# Designing a minibinder against a GNAT family N-acetyltransferase

The binder covers a surface made of the target's N-terminal strand, neighbouring strand residues, an acidic loop and one face of a helix. The target is a GNAT family N-acetyltransferase from Enterobacterales, and the binder has 90 residues. All structures and binding effects here come from computation, and only experiments could confirm them.

Target sequence: MITLRDMNEEEFENYRSLFINEYAQDLQKNRGYLSEKALIKAIESIDTVLTKGVATPANQLWCIQQLDEPEEVIGFLWLSITRPTAWISDFYIYPNWRSRGFGSLALCVMKRLLKVMDINEVGLRVAPENASAKALYQKDGFHITGINMSQNLN

Starting binder: MSDDEEYVYILKLKNSDGNEMTIIIIEDEDSNEIVAAFISAIKALFDKSLDDLTDEELEEQIELGEEIIRRLAGKEYRLEEVRAYKLKKR

A model of the two together, with the target as the first chain:
């Protein structure tokens, strides 16, 4: 079983590094950015939004915590909330904990909390090559609302 | 508890510096013994009184609740609020 609990300041520093590394790789692959530009863009995408870290208004930063033995953090969930809607800005499960149903459980807890908060819609973006995440989200009830495309003019 | 129902428990914790932490737990008919024991210990810690427990049993549950909070959040955190919301699963 898992719980969602607030990320603390110390955990945020580790999470920030993880997010930047993962998102820079996404940007290189899916936007065609060179590594330096991808890194700068990944840093900007979190630092300009989370200006007060875990205390940033309209943002919820959770550790996905396993309650069973061992009691440890297995992933992270970052939500941006603009009532009455929410957006999954990032959702990460450590590789060792993947494919065990924890992603589905975390989404279950999140949606129940959002329902209690009178939030009636949640959206996300999934990388086009990430078939396992796409399958997870579609099974959970998400549907595709559009496809965003880009072109580099260099 | 019916197979249609679930509870969302929202635990609000605060430390001496005023920092807050929220923990969210779901309980339904399929929840295992660990979740049930966790919820029982948290209720005992918050209420300092539970029906159907001896004084010794209640003290044991309160101590378990304190240990759970220490492990999940740290010894500086205190349980300040417990809210339970009953929802339909379907």
């Amino acid at each position: 079983m898992i719980t969602l609990r607030d990320m603390n300041e110390e955990e945020f520093e580790n999470y920030r590094s993880l997010f930047i590394n993962e998102y820079a790789q996404d940007l290189q692959k899916n936007r065609g950015y060179l590594s330096e530009k991808a890194l700068i863009k990944a840093i900007e995408s979190i630092d300009t939004v989370l200006t007060k870290g875990v205390a940033t208004p309209a943002n919820q930063l959770w550790c996905i915590q396993q309650l069973d033995e061992p009691e440890e953090v297995i992933g992270f969930l970052w939500l941006s909330i603009t009532r009455p809607t929410a957006w999954i800005s990032d959702f990460y499960i450590y590789p060792n904990w993947r494919s065990r149903g924890f992603g589905s459980l975390a989404l279950c807890v999140m949606k129940r909390l959002l329902k209690v908060m009178d939030i009636n819609e949640v959206g996300l973006r999934v990388a086009p090559e990430n078939a396992s995440a796409k399958a997870l989200y579609q099974k959970d009830g998400f549907h595709i609302t559009g496809i965003n495309m880009s072109q580099n003019l260099n | 508890m019916s197979d249609d129902e679930e509870y969302v428990y929202i635990l609000k914790l605060k430390n001496s510096d005023g920092n807050e932490m929220t923990i969210i737990i779901i309980e339904d008919e399929d929840s295992n013994e660990i979740v049930a024991a966790f919820i029982s210990a948290i209720k005992a810690l918050f209420d300092k009184s539970l029906d159907d427990l001896t004084d010794e049993e209640l003290e044991e549950q309160i101590e378990l609740g304190e240990e759970i909070i220490r492990r999940l959040a740290g010894k500086e955190y205190r349980l300040e609020e417990v809210r339970a919301y009953k929802l339909k699963k379907r």

At the outset, the binder's second strand pairs with the target's first through backbone hydrogen bonds to target Thr3, Leu4 and Asp6. Side chains from the binder's strands lie against target Val109, Arg112, Leu113 and Val116 on the helix, while the binder's helices reach target Met1, Gln65, Leu67 and Asp68. Each step makes one or more substitutions in the parent, the best design up to that point.

## The third strand and the target's helix

What does Leu87Lys do in the binder's third strand? Predicted binding is sharply reduced. Leu87 rests against target Arg112, whereas the lysine variant cannot be placed on the target reliably. Arginine offers a stretch of hydrocarbon that suits leucine, but it ends in a positive charge, which would probably repel lysine.

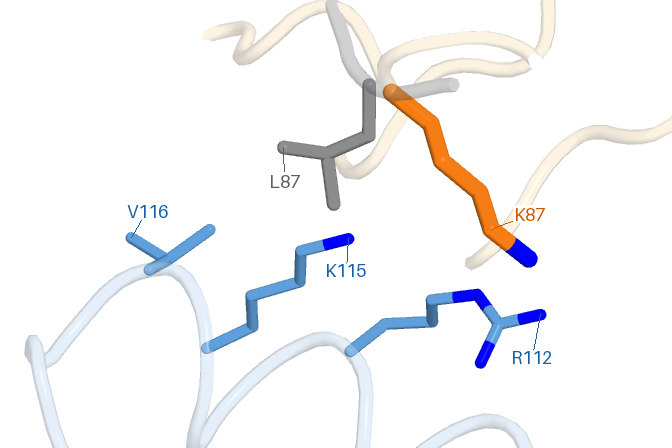
Leu87Lys is overlaid on the parent's pose near target Arg112, Lys115 and Val116, with the old side chain gray, the new one orange and target residues blue. Only one of the repeated predictions is pictured each time, with dashes for its possible hydrogen bonds; only those that persist from model to model count as bonds in the text.

How does Leu87Pro fare at the same spot? It is predicted to bind far worse, with no dependable binding arrangement. Proline lacks both leucine's reach toward target Arg112 and a backbone amide hydrogen, so it may disturb the strand as well as give up the contact.

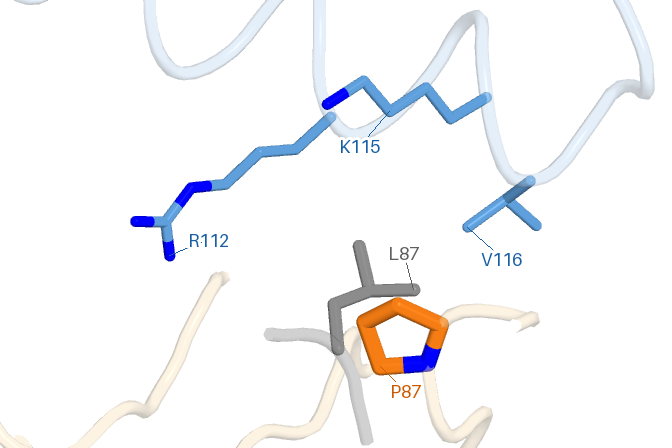
Leu87Pro is shown with target Arg112, Lys115 and Val116.

And Leu87Val? Computed binding goes down, though less steeply. Valine only grazes target Arg112 and Val116. Elsewhere, binder Ile26 gains contact with target Cys108, and binder Leu72 leaves target Gln65. Valine is hydrophobic and comfortable in strands, but it seems too short here, so Leu87 stays.

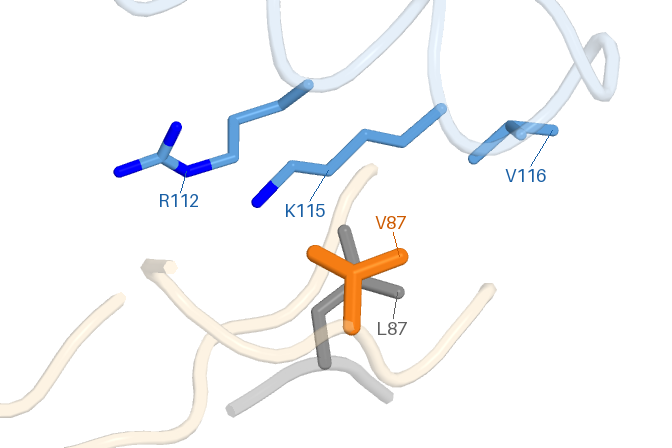
Leu87Val appears beside target Arg112, Lys115 and Val116.

## The paired strands

What follows from Ile23Glu, in the binder's second strand? The variant is predicted to bind much worse. Ile23 lies across target Thr3 and Arg5, and with glutamate there, no convincing complex emerges. An acid beside arginine can look attractive, but the packing and strand preference of isoleucine probably matter more.

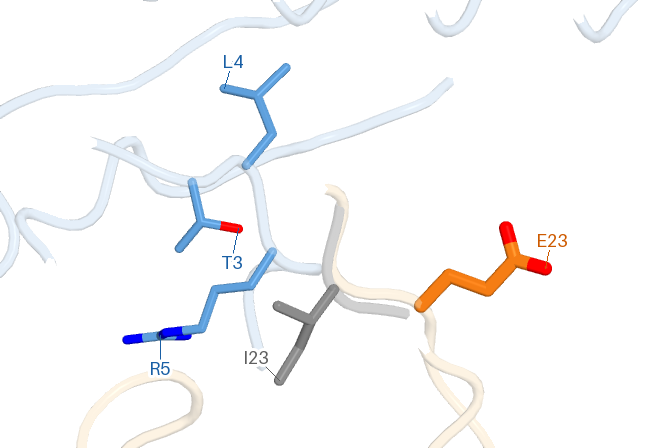
Ile23Glu is superimposed on the parent's pose with target Thr3, Leu4 and Arg5.

What about Thr22Lys, one residue earlier? Predicted binding is improved, and this design becomes the parent. Lysine keeps threonine's backbone hydrogen bonds with target Asp6 and adds a salt bridge to it. Binder Met21 also settles against target Arg5, and binder Arg71 against target Glu71. Neighbouring side chains in a strand point opposite ways, so position 22 can plausibly use a charge while position 23 does the packing.

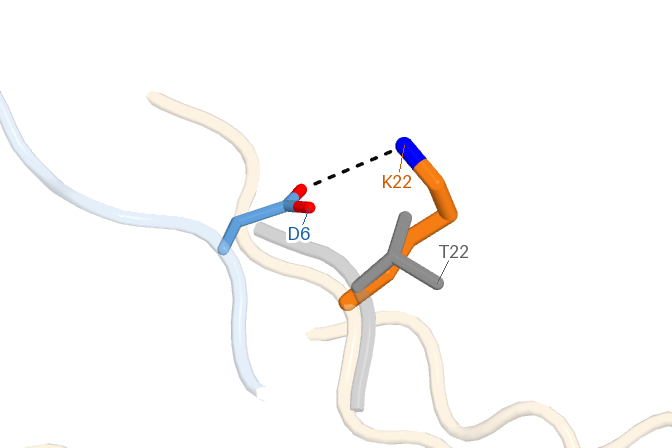
Thr22Lys is drawn with target Asp6.

How do Lys22Ile and Ile24Leu in this strand work together with Tyr85Leu in the third? Computed binding goes down steeply, and the binder's placement becomes uncertain. In the parent, Lys22 pairs with target Asp6, Ile24 packs against target Leu4, Val109 and Leu113, and Tyr85 covers target Val116. Losing the charge or reshaping either hydrophobic contact could be responsible, and this step cannot separate them.

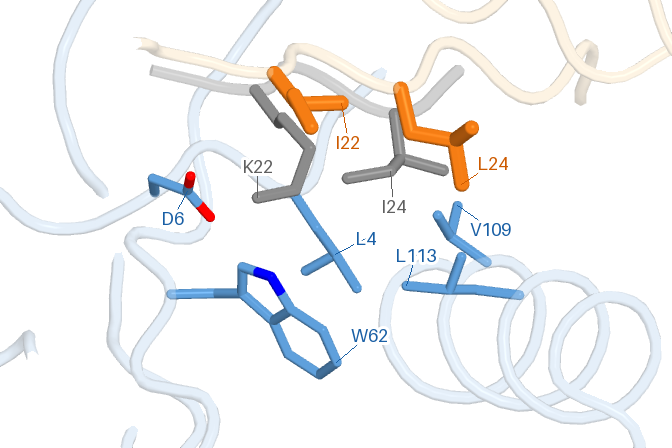
Ile24Leu and Lys22Ile are laid over the parent's pose with target Leu4, Asp6, Trp62, Val109 and Leu113.

Where does Ile23Trp lead? It is predicted to bind worse. Tryptophan still covers target Thr3 and Arg5, and binder Ile24 gains a backbone hydrogen bond to Thr3. However, binder Ile25 loses target Thr3, binder Arg71 loses target Glu71, and binder Leu72 moves from target Gln65 to Pro70. The large ring may nudge its neighbours aside. Taken with the glutamate result, this suggests a site suited to a compact, branched hydrophobic residue.

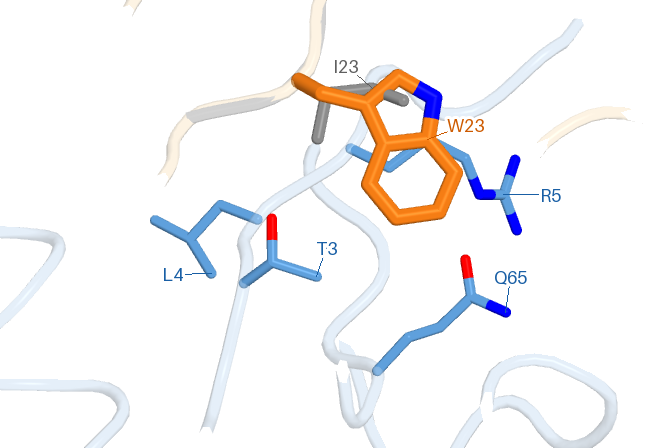
Ile23Trp is shown among target Thr3, Leu4, Arg5 and Gln65.

## The binder's helices and the rim of the interface

What is the effect of Leu72Gln in the binder's second helix? Predicted binding is greatly reduced. Leucine packs against target Gln65. Glutamine keeps that contact, adds target Leu67 and Pro70, and hydrogen-bonds to the backbone of Leu67. Meanwhile, binder Phe38 loses Leu67, binder Ile25 loses target Thr3, and binder Arg71 shifts from target Glu71 to Pro70, although binder Val35 picks up Leu67. The new contacts may not repay the cost of partly burying a polar amide and rearranging the packing around it.

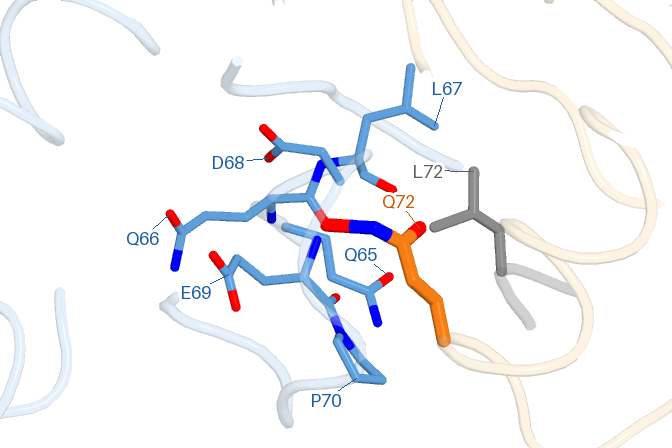
Leu72Gln is pictured with target Gln65, Gln66, Leu67, Asp68, Glu69 and Pro70.

What happens with Gln61Asn, earlier in that helix? Computed binding goes down. Neither residue touches the target consistently, so the contacts offer no explanation. Asparagine is generally less favorable in helices than glutamine, and the cost may lie within the binder's own fold.

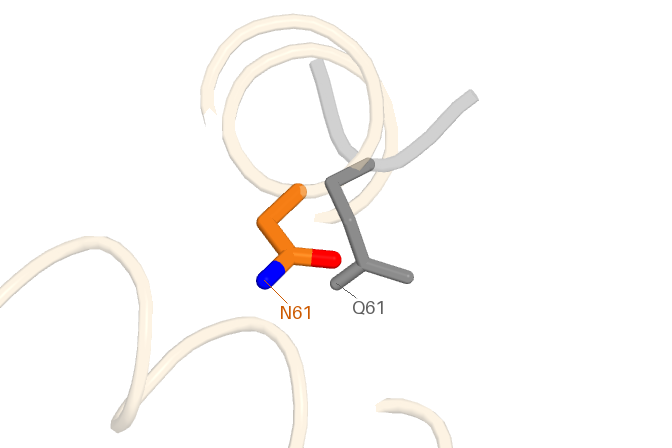
Gln61Asn is shown with no target residue near enough to draw.

Back on the third strand, how does Leu87Tyr compare? This variant is predicted to bind worse. In the current parent, Leu87 packs against both target Arg112 and Val116, while tyrosine keeps only Arg112. Since lysine, proline and valine also fall short, the position appears to need leucine's particular length and shape along with its hydrophobicity.

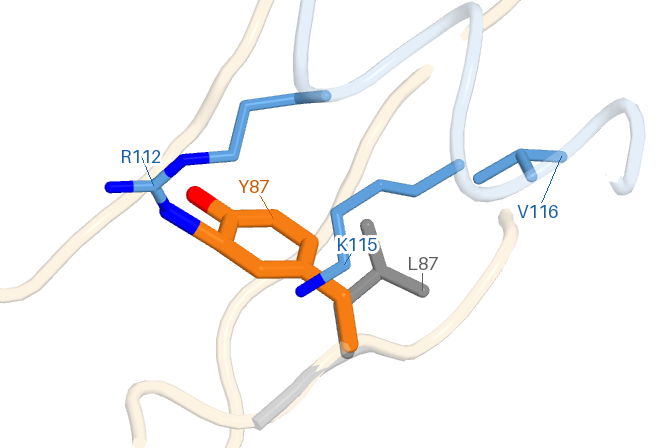
Leu87Tyr is drawn next to target Arg112, Lys115 and Val116.

What does Ile34Lys bring to the binder's first helix? The design is predicted to bind better, and the substitution is carried forward. Isoleucine simply leans on target Asp68, whereas lysine forms a salt bridge with it. Binder Arg71 and Leu72 also gain contact with target Pro70, and Leu72 adds a backbone hydrogen bond with target Gln65. A positive side chain is a natural partner for this acidic loop, which may explain the gain.

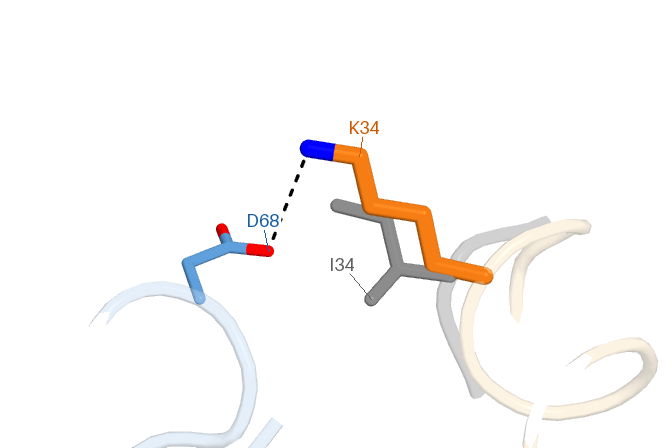
Ile34Lys appears with target Asp68.

What comes of combining Glu6Thr and Val8Trp in the first strand with Arg71Gln in the second helix? Computed binding goes down by a wide margin. Thr6 gives up the salt bridge that Glu6 makes with target Arg112, while Trp8, like valine, touches target Arg112 and Val116. Gln71 stays against target Pro70 and Glu71 but loses arginine's salt bridge to Glu71 and its hydrogen bond to the backbone of target Asp68.

Binder Asn32 gains a hydrogen bond to Asp68, but the Lys34 salt bridge disappears, and binder Ile24 and Ile26 lose target Leu113 and Arg112, respectively. Weaker charge pairing is a plausible cause, though no single substitution can be blamed.

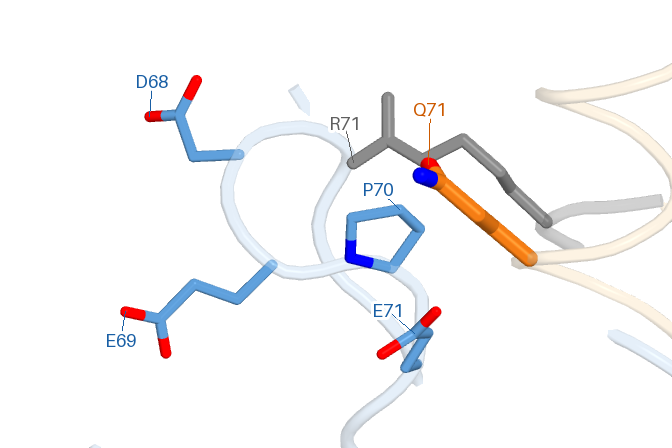
Arg71Gln is shown with target Asp68, Glu69, Pro70 and Glu71.

## The target's N-terminal strand and helix face

How does the binder respond to Ile25Phe and Glu27Ala in its second strand, together with Val35Asp in its first helix? Predicted binding is improved, and all three pass into the new parent. Phe25 keeps isoleucine's contact with target Thr3 and extends to target Met1. Ala27 just brushes Met1, where glutamate had no lasting contact, and Asp35 touches Met1 as valine did.

Binder Ile24 trades side-chain packing on target Leu4 for Trp62, binder Ile26 gains target Cys108, and binder Glu6 loses its packing on target Arg112 but keeps the salt bridge. An aromatic ring covering methionine is an appealing explanation, but the gain belongs to the group as a whole.

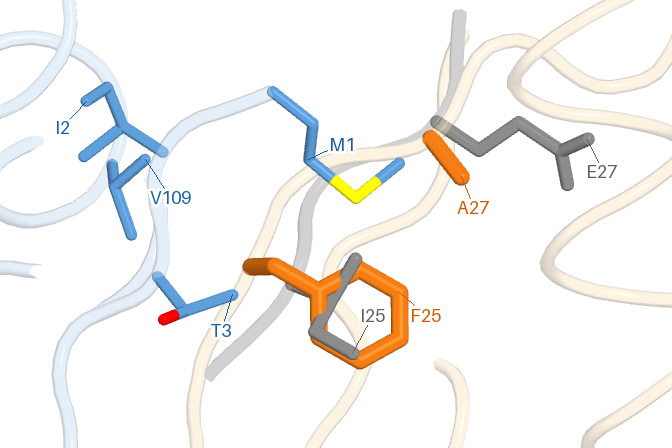
Ile25Phe and Glu27Ala are drawn with target Met1, Ile2, Thr3 and Val109.

What do Met21Val, Lys22Thr and Ile24Thr do along the second strand? Together they are predicted to bind far worse. Val21 still touches target Arg5, and the backbone bonds to target Asp6 and Leu4 survive. Thr24, however, keeps only target Leu113 from isoleucine's packing, letting go of Trp62 and Val109. The binder shifts, and its Arg71 and Leu72 lose their hydrogen bonds with target Asp68 and Gln65.

A smaller, polar residue probably fills this hydrophobic patch poorly. Yet the step also reverses the earlier favorable Thr22Lys, so position 24 need not account for the whole loss.

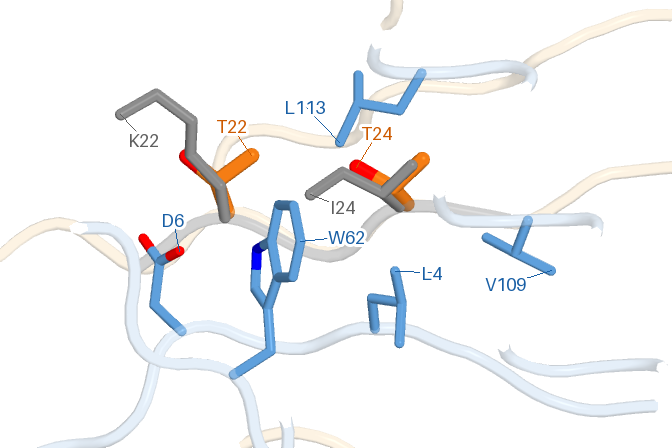
Ile24Thr and Lys22Thr are shown with target Leu4, Asp6, Trp62, Val109 and Leu113.

What changes with Arg90Gln at the binder's C-terminus? Predicted binding is essentially unchanged, and the parent is retained. Arginine only skims target Arg112 and Lys115, and glutamine skims Arg112 alone. Removing a positive charge near these basic residues might seem useful, but the position is probably too peripheral to matter.

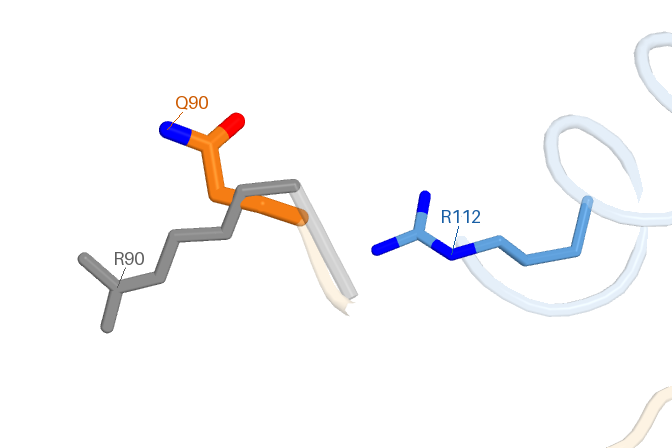
Arg90Gln is pictured beside target Arg112.

## The complete interface

The best design carries Thr22Lys, Ile25Phe, Glu27Ala, Ile34Lys and Val35Asp. It is predicted to bind far better than the starting binder, and its interface is modelled with confidence.

Final binder: MSDDEEYVYILKLKNSDGNEMKIIFIADEDSNEKDAAFISAIKALFDKSLDDLTDEELEEQIELGEEIIRRLAGKEYRLEEVRAYKLKKR

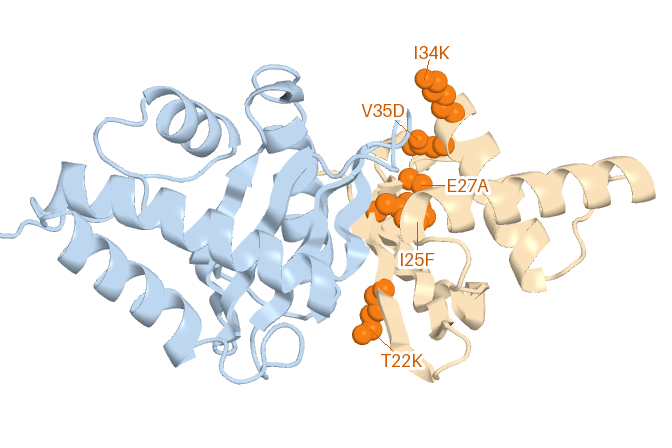
The whole final complex is shown with the target pale blue, the binder pale orange and the side chains that differ from the start as orange spheres.

The predictions favor a binder strand paired with the target's first strand, with binder positions 22 and 24 making backbone bonds to target Asp6 and Leu4. Hydrophobic side chains flank that pairing. On one side, binder Ile23 covers target Thr3 and Arg5, and Phe25 covers Met1 and Thr3. On the other, binder Ile24 and Ile26 meet target Trp62 and the helix, where binder Val8, Ile10, Tyr85 and Leu87 complete the packing. Leucine is preferred at binder position 87, and also at 72, against target Gln65 and Pro70.

Around this core, the predictions favor complementary charges, with binder Glu6 facing target Arg112 and binder Arg71 facing target Glu71. Lysines at binder positions 22 and 34 each improve predicted binding when introduced near target aspartates, although neither salt bridge is a steady feature of the final model.

The changes to avoid are an acid or a bulky ring at binder position 23, a polar amide at 72, asparagine at 61, and lysine, proline, valine or tyrosine at 87. Replacing Ile24 or removing the charge pairs also looks risky, though that evidence comes only from combined substitutions.